Researcher: This site on the DUF4375 domain-containing protein from Xanthomonadales mixes greasy and aromatic side chains with many acidic ones. A binder has to cover the first kind while accommodating the charges of the second.

The target sequence is: MSESFYINLEQNLDEIDIMPAGKAMAKMMDRLDEITDEIGVTRLADFIANDGEDMSELVEQEGWDLGGFAATAGGAHWFDASDGLDTVRALAGYIESDPDSIKRAKALLEELKEFEKVLEIAQTNNVRFRLEADY

Our starting minibinder, the current lead, is: SDKELEEVKRKFRKLAELAKGYKYLKSYEEFVEELKEVIESEDLEEMKKRVEKLQEKFGEKNPNLLSYIELMLFLVDQGIEEEKKQ

This is the structural model for those sequences.
Amino acid sequence: MSESFYINLEQNLDEIDIMPAGKAMAKMMDRLDEITDEIGVTRLADFIANDGEDMSELVEQEGWDLGGFAATAGGAHWFDASDGLDTVRALAGYIESDPDSIKRAKALLEELKEFEKVLEIAQTNNVRFRLEADY
Amino acid sequence: SDKELEEVKRKFRKLAELAKGYKYLKSYEEFVEELKEVIESEDLEEMKKRVEKLQEKFGEKNPNLLSYIELMLFLVDQGIEEEKKQ
């Protein structure tokens, strides 16, 4: 299980002084997945993406001939901030309405609100995001 | 042919091993289990249909898994084209 989640932005934004840490989110990831599945939004953990470097390395090491197909082998995935906000706001609302439904509800709400602030800034600036899991 | 099918299966196994590195994420765990079933296809046309079902199931929810699926579609189509040349 990861130790923390962090927001990674497509480009740096000066408005963000300190990037928040998602430690309670990481601990409660399985329960958060259940909640997002129940309410019909993207799982928080499904915003975790890498830059595609490991897939590109596999393709190169194996010598696969992709011809003109290159879009997925070396591509990084960035998500619209609005999609992240949909998830963060839905989770916060769910937990606020039923804080007994999940352990660490108070810590989770604080982390979700801090993530929301960052994603709102990203949305205003048309900057995409992804999450990074730290071990 | 069985040659082309086995080559695509080998490549899908490599992708499954890569995806296993992310099994701590529930979506990847679910995807890897489905991918194991796709690898057992009896021919490339069956395999393509199963990959298309993976796309329907996972593609809208997770862009990272969509990247795996799009590569898998390319590889199975490539295998089908190689069979036609033989």

Modeller: All structures and outcomes here are computed, not measured.

Researcher: Does K14→R/K26→G make the binder less effective?

Modeller: No, it is predicted to be about equally effective, so the lead stays. Arginine keeps lysine's salt bridge to target E62 and its packing against L58 and W64. Glycine trades packing on target R43 for a backbone hydrogen bond to it.

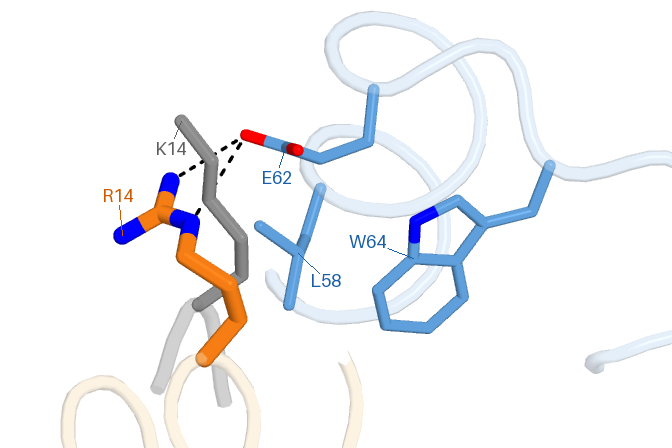
K14→R beside target L58, E62 and W64, with the old side chain gray, the new one orange and target residues blue. Dashes in these pictures mark polar contacts in a single prediction; some don't hold up in repeat predictions, and the text doesn't count them.

Researcher: What does K11→F do to binding?

Modeller: It weakens predicted binding. Lysine lies against target W64, and phenylalanine reaches L58 and E62 as well. But binder K14 and L15 lose their hold on W64, so the ring may displace useful neighbours.

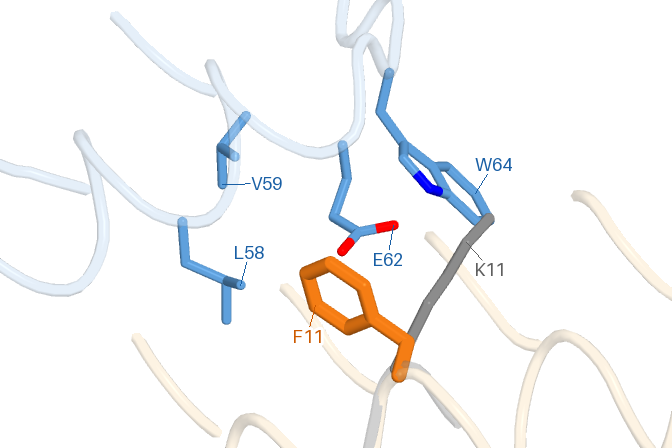
K11→F with target L58, V59, E62 and W64.

Researcher: Assess whether S67→K/L71→D damages binding.

Modeller: It does; predicted binding suffers badly, and no reliable pose emerges. Binder S67 only grazes target M55, whereas L71 nestles against M55, L66 and F69. Putting a carboxylate there is probably costly, though this pair cannot separate the changes.

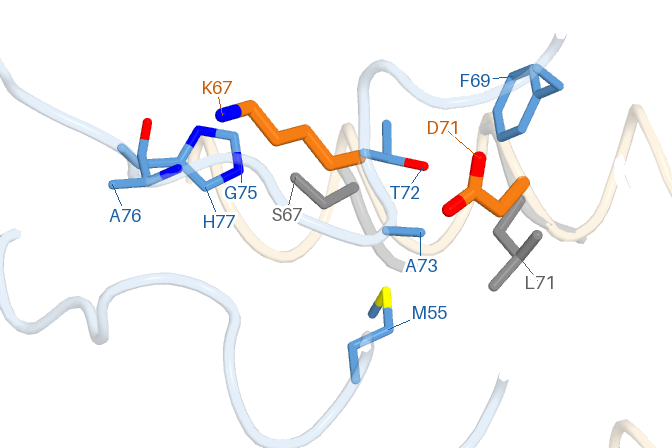
S67→K/L71→D laid onto the earlier pose, near target M55, F69 and H77.

Researcher: Does R10→M/S27→A/Y68→E compromise recognition?

Modeller: Yes, modelled recognition is compromised. Methionine gives up the salt bridge to target E62, alanine loses the hydrogen bonds to target R43 and D46, and glutamate hardly reaches target M55, where tyrosine packed. Any of these could contribute.

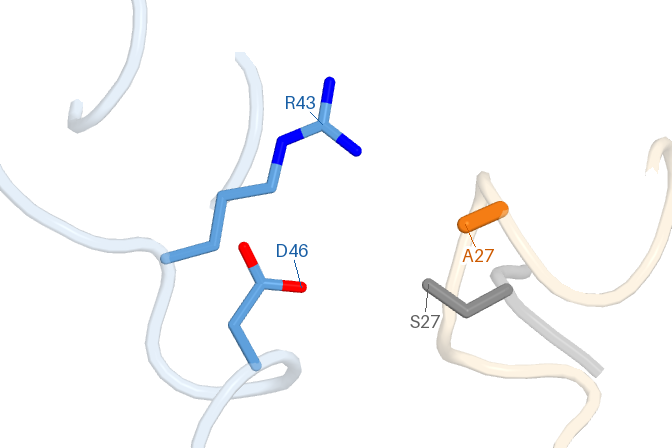
S27→A with target R43 and D46.

Researcher: Can the R10→Y/Y22→W/L75→F mutant out-bind the current lead?

Modeller: No, it is predicted to fall short. Binder Y10 hydrogen-bonds to target E62 in place of a salt bridge. Binder W22 rests on target A49 and N50 but loses tyrosine's bond to D54, while binder F75 adds target L66 to its W64 contact. The polar losses may outweigh the added packing.

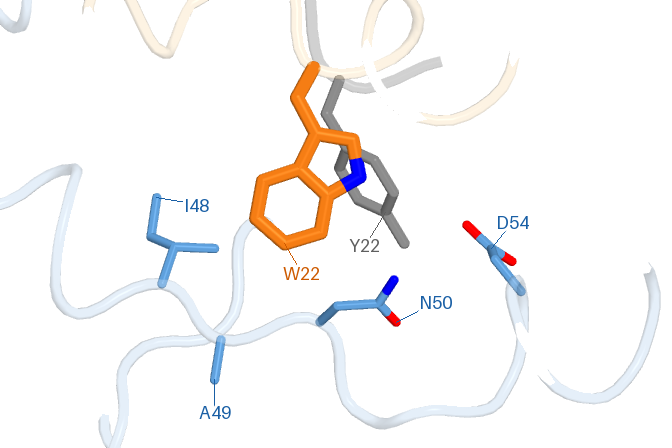
Y22→W with target I48, A49, N50 and D54.

Researcher: Does L15→V/L71→F make the binder less effective?

Modeller: Yes, far less in the prediction, with no dependable pose. Binder L15 touches target W64, and L71 fits against target M55, L66 and F69. Both replacements are hydrophobic, which suggests shape matters, but either could be responsible.

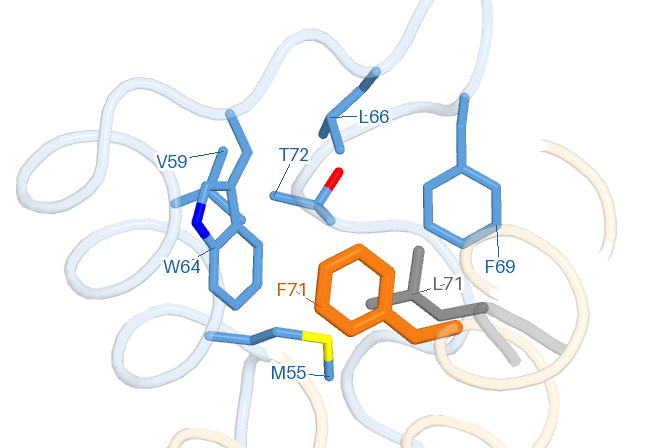
L71→F among target M55, V59, W64, L66 and F69.

Researcher: What does F74→N do to binding?

Modeller: Nothing notable; predicted binding holds steady and the lead is unchanged. Asparagine keeps the contact with target F69 and drops the one with L66, so a large ring appears dispensable here.

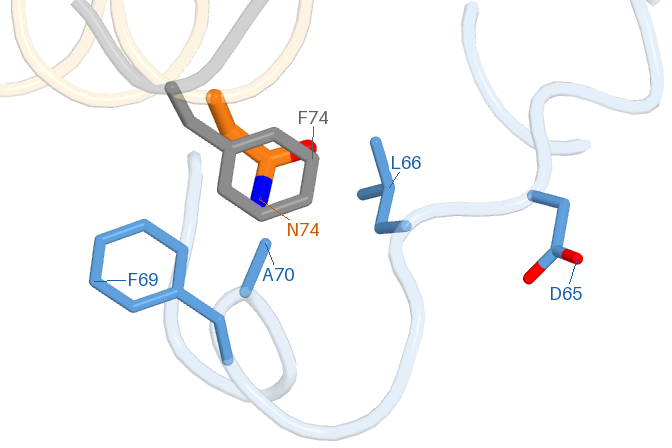
F74→N near target L66 and F69.

Researcher: Assess whether E70→V damages binding.

Modeller: It does; computed binding suffers. Both side chains touch target F69, but the pose shifts, and binder Y24, L25 and S27 lose their contacts with target Y135, I48 and R43 respectively. Valine's branching suits helices poorly, which might contribute; the local contact doesn't explain it.

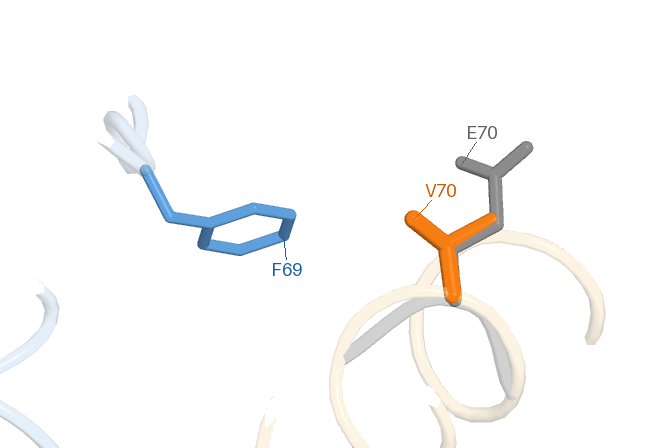
E70→V beside target F69, with the old binder laid onto the new pose.

Researcher: Does L71→D alone compromise recognition?

Modeller: Yes, severely in the model, which finds no trustworthy pose. This change is therefore harmful even without S67→K. Aspartate would probably have to shed water against target M55, L66 and F69 with no charged partner to compensate.

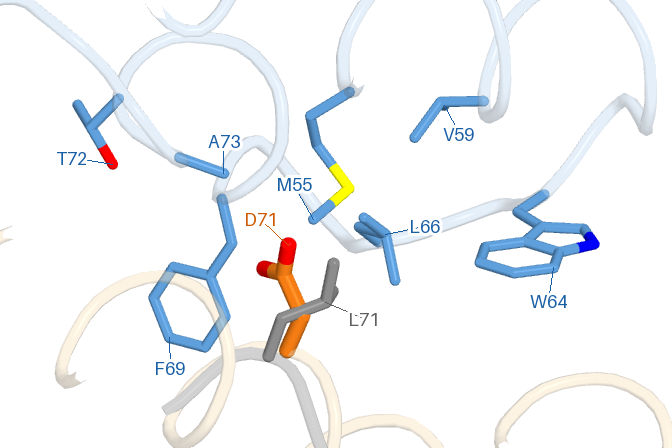
L71→D facing target M55, L66 and F69.

Researcher: Can the Y24→K mutant out-bind the current lead?

Modeller: No, the prediction is roughly a tie, so we keep tyrosine. Its packing on target Y135 disappears and lysine merely brushes target M29, suggesting this loop contact contributes little here.

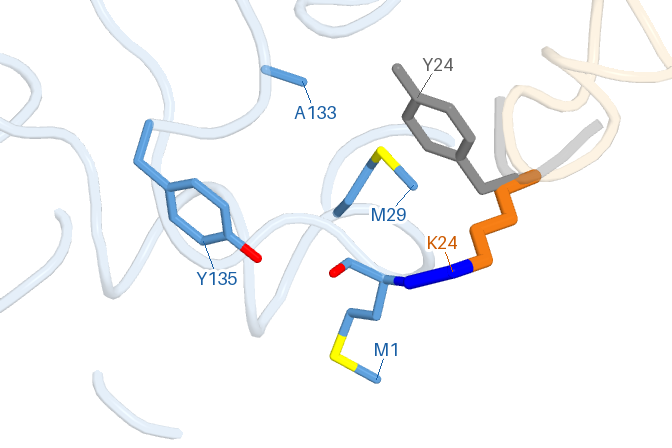
Y24→K near target M29, A133 and Y135.

Researcher: Does L75→F alone make the binder less effective?

Modeller: No, it is predicted to be more effective, and becomes the current lead. Leucine touches target W64; phenylalanine spans W64 and L66, plausibly covering that hydrophobic surface better. Target M55 also exchanges binder L71 for L15 as a partner. The earlier triple mutant apparently masked this benefit.

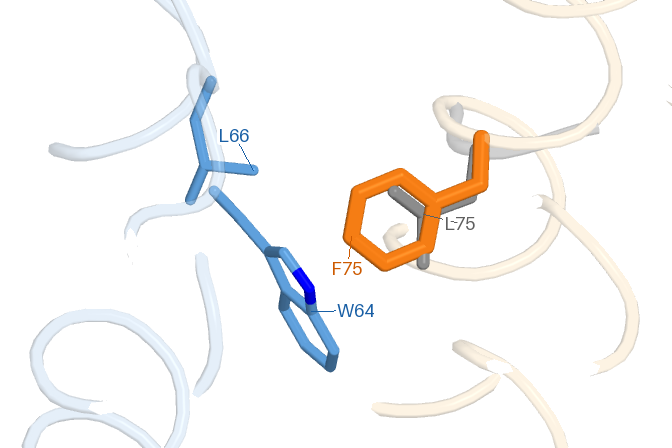
L75→F against target W64 and L66.

Researcher: What does K14→Y do to binding?

Modeller: It greatly weakens predicted binding, leaving no credible pose. Lysine lays its carbon chain along target L58 and W64 and pairs its charge with E62. Arginine could do both, whereas tyrosine is rigid and uncharged, which may explain the difference.

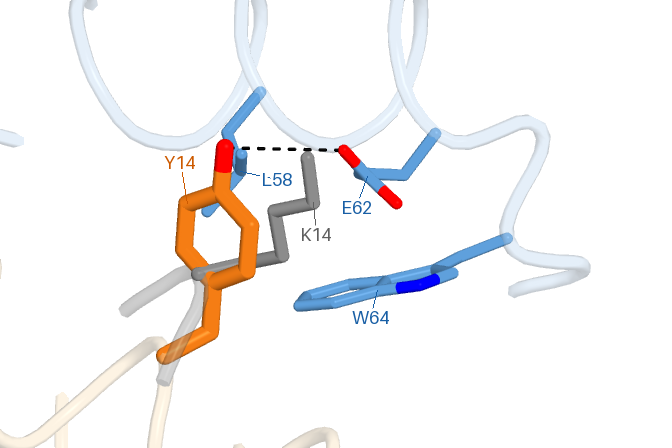
K14→Y with target L58, E62 and W64.

Researcher: Assess whether S67→N damages binding.

Modeller: It doesn't; modelled binding is stable, and serine stays. In the current lead, serine hydrogen-bonds to target H77. Asparagine instead leans on target M55, which binder L15 lets go of, in what looks like an even trade.

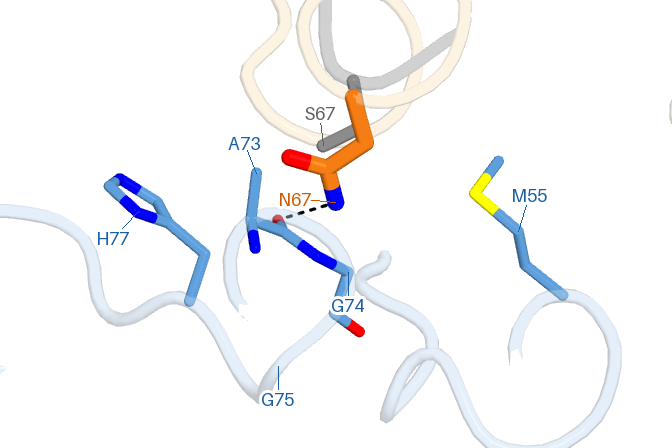
S67→N near target M55 and H77.

Researcher: Does Y22→T/N64→T compromise recognition?

Modeller: Yes, predicted recognition drops sharply. Binder Y22 hydrogen-bonds to target N50 and D54, while binder N64 bonds to the backbone of target I48 and touches A49. Threonine makes no lasting contact at 22 and only skims the target at 64. It probably lacks the reach, though the blame cannot be divided.

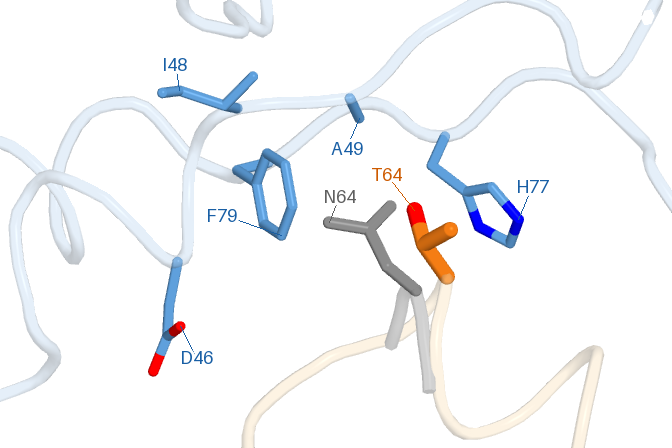
N64→T near target I48, A49 and H77.

Researcher: Can the N62→R/N64→L mutant out-bind the current lead?

Modeller: No, it is predicted to fall far short. Arginine turns a hydrogen bond with target D46 into a salt bridge, but leucine cannot make asparagine's bond to the target backbone and loses steady contact. Binder S27 and E30 also release target R43. Both mutants lacking N64 fare badly, hinting that its amide matters, although neither isolates it.

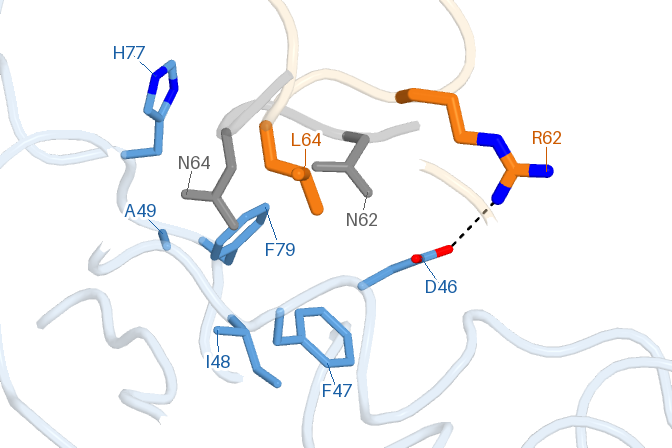
N62→R/N64→L with target D46, I48 and A49.

Researcher: Does L25→Q/S67→D/E70→M make the binder less effective?

Modeller: No, it is expected to be more effective, and all three changes enter the current lead. Glutamine preserves the contact with target I48, and methionine the one with target F69. Aspartate retains serine's hydrogen bond to target H77 while adding packing on H77 and M55, and binder L71 regains M55 from L15. Aspartate suits a histidine partner, but the credit belongs to the set.

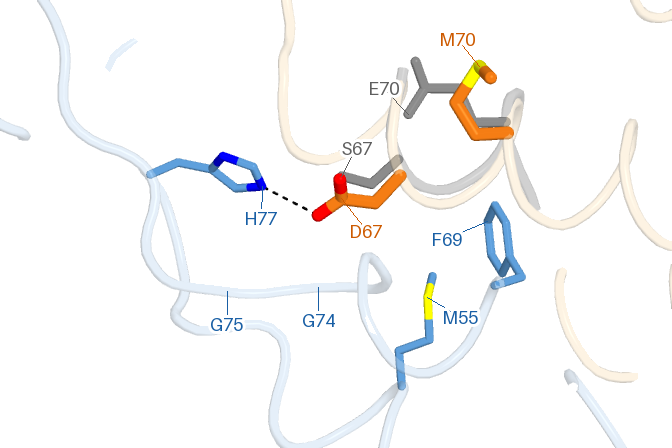
S67→D/E70→M with target M55, F69 and H77.

Researcher: What does K26→M/E29→R do to binding?

Modeller: It greatly strengthens predicted binding, so this pair is carried forward. Lysine scarcely meets target D30, D33 and R43, whereas methionine settles against them. Binder E29 had no stable partner; arginine forms a salt bridge with target D30. Binder Y24 also gains packing on target M29 and A133. Better fit and charge matching probably help, though their shares are unknown.

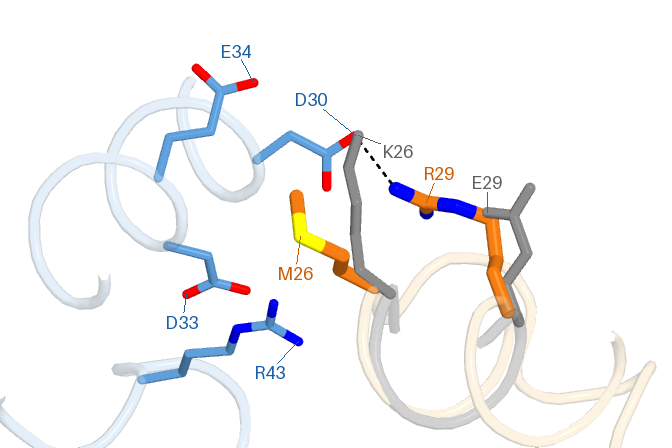
K26→M/E29→R with target D30, D33 and R43.

Researcher: Assess whether F75→E damages binding.

Modeller: It does; computed binding suffers heavily. Glutamate still touches target W64 and hydrogen-bonds to the backbone of D65, but abandons L66. Binder Q78 loses its own bond to that backbone, and binder K14 leaves W64. With phenylalanine ahead of leucine too, this position seems to reward hydrophobic coverage.

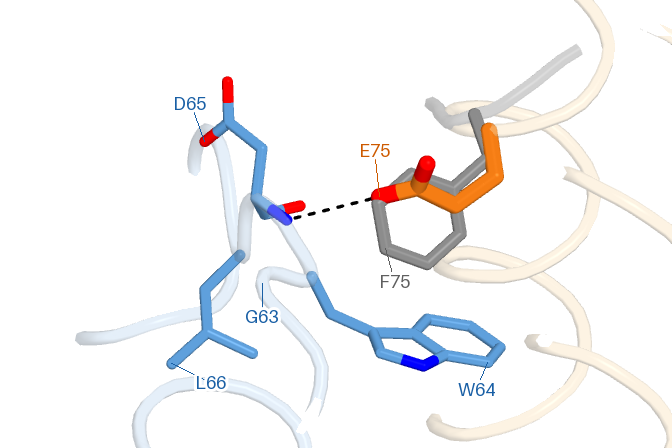
F75→E beside target W64, D65 and L66.

Researcher: Does S27→R/E30→D/L71→Y compromise recognition?

Modeller: Yes, by a wide margin in the prediction. Arginine forms a salt bridge with target D46 but forfeits serine's bond to R43, and the shorter aspartate loses glutamate's salt bridge to that same target arginine. Tyrosine extends beyond target M55 to V59, L66 and F69, yet that wider contact doesn't rescue the mutant. Either crowding or the losses at R43 could be responsible.

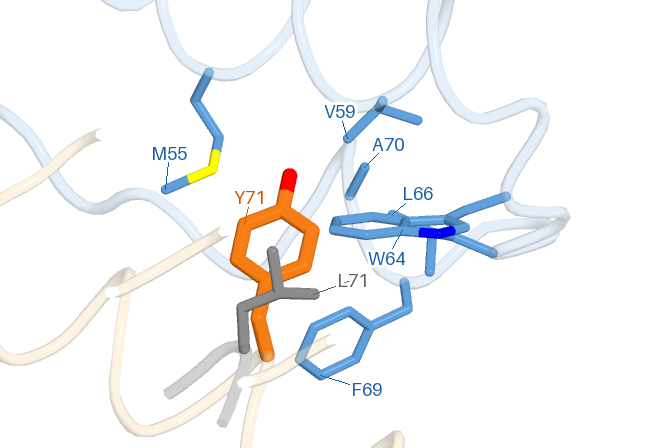
L71→Y among target M55, V59, L66 and F69.

Researcher: Which design is best overall, and what does this target want?

Modeller: The best combines L25→Q/K26→M/E29→R/S67→D/E70→M/L75→F. It is predicted to bind far better than the starting design, with a confidently modelled interface.

Its sequence is: SDKELEEVKRKFRKLAELAKGYKYQMSYREFVEELKEVIESEDLEEMKKRVEKLQEKFGEKNPNLLDYIMLMLFFVDQGIEEEKKQ

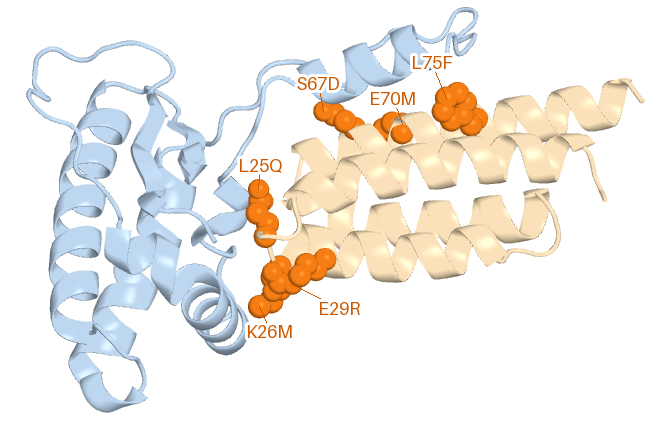
The final complex, with the target pale blue, the binder pale orange and side chains that differ from the start as orange spheres.

The predictions favor hydrophobic side chains of the right shape against target M55, W64 and L66: leucine at binder 71 and phenylalanine at 75. Beside them, binder 14 suits a long, positive side chain that can lie along target W64 and pair with E62.

On the polar surface, they favor keeping binder Y22 and N64 for hydrogen bonds around target N50, S27 for target R43 and D46, and E30 for R43. They also favor binder M26 with R29 near target D30, and D67 by target H77 together with Q25 and M70. That evidence comes from combined changes. Binder 24 and 74 appear more forgiving.

The predictions argue against acids at binder 71 or 75, phenylalanine at 11, tyrosine at 14 and valine at 70. Extra contacts are no guarantee of better predicted binding, especially when they come at the expense of existing ones.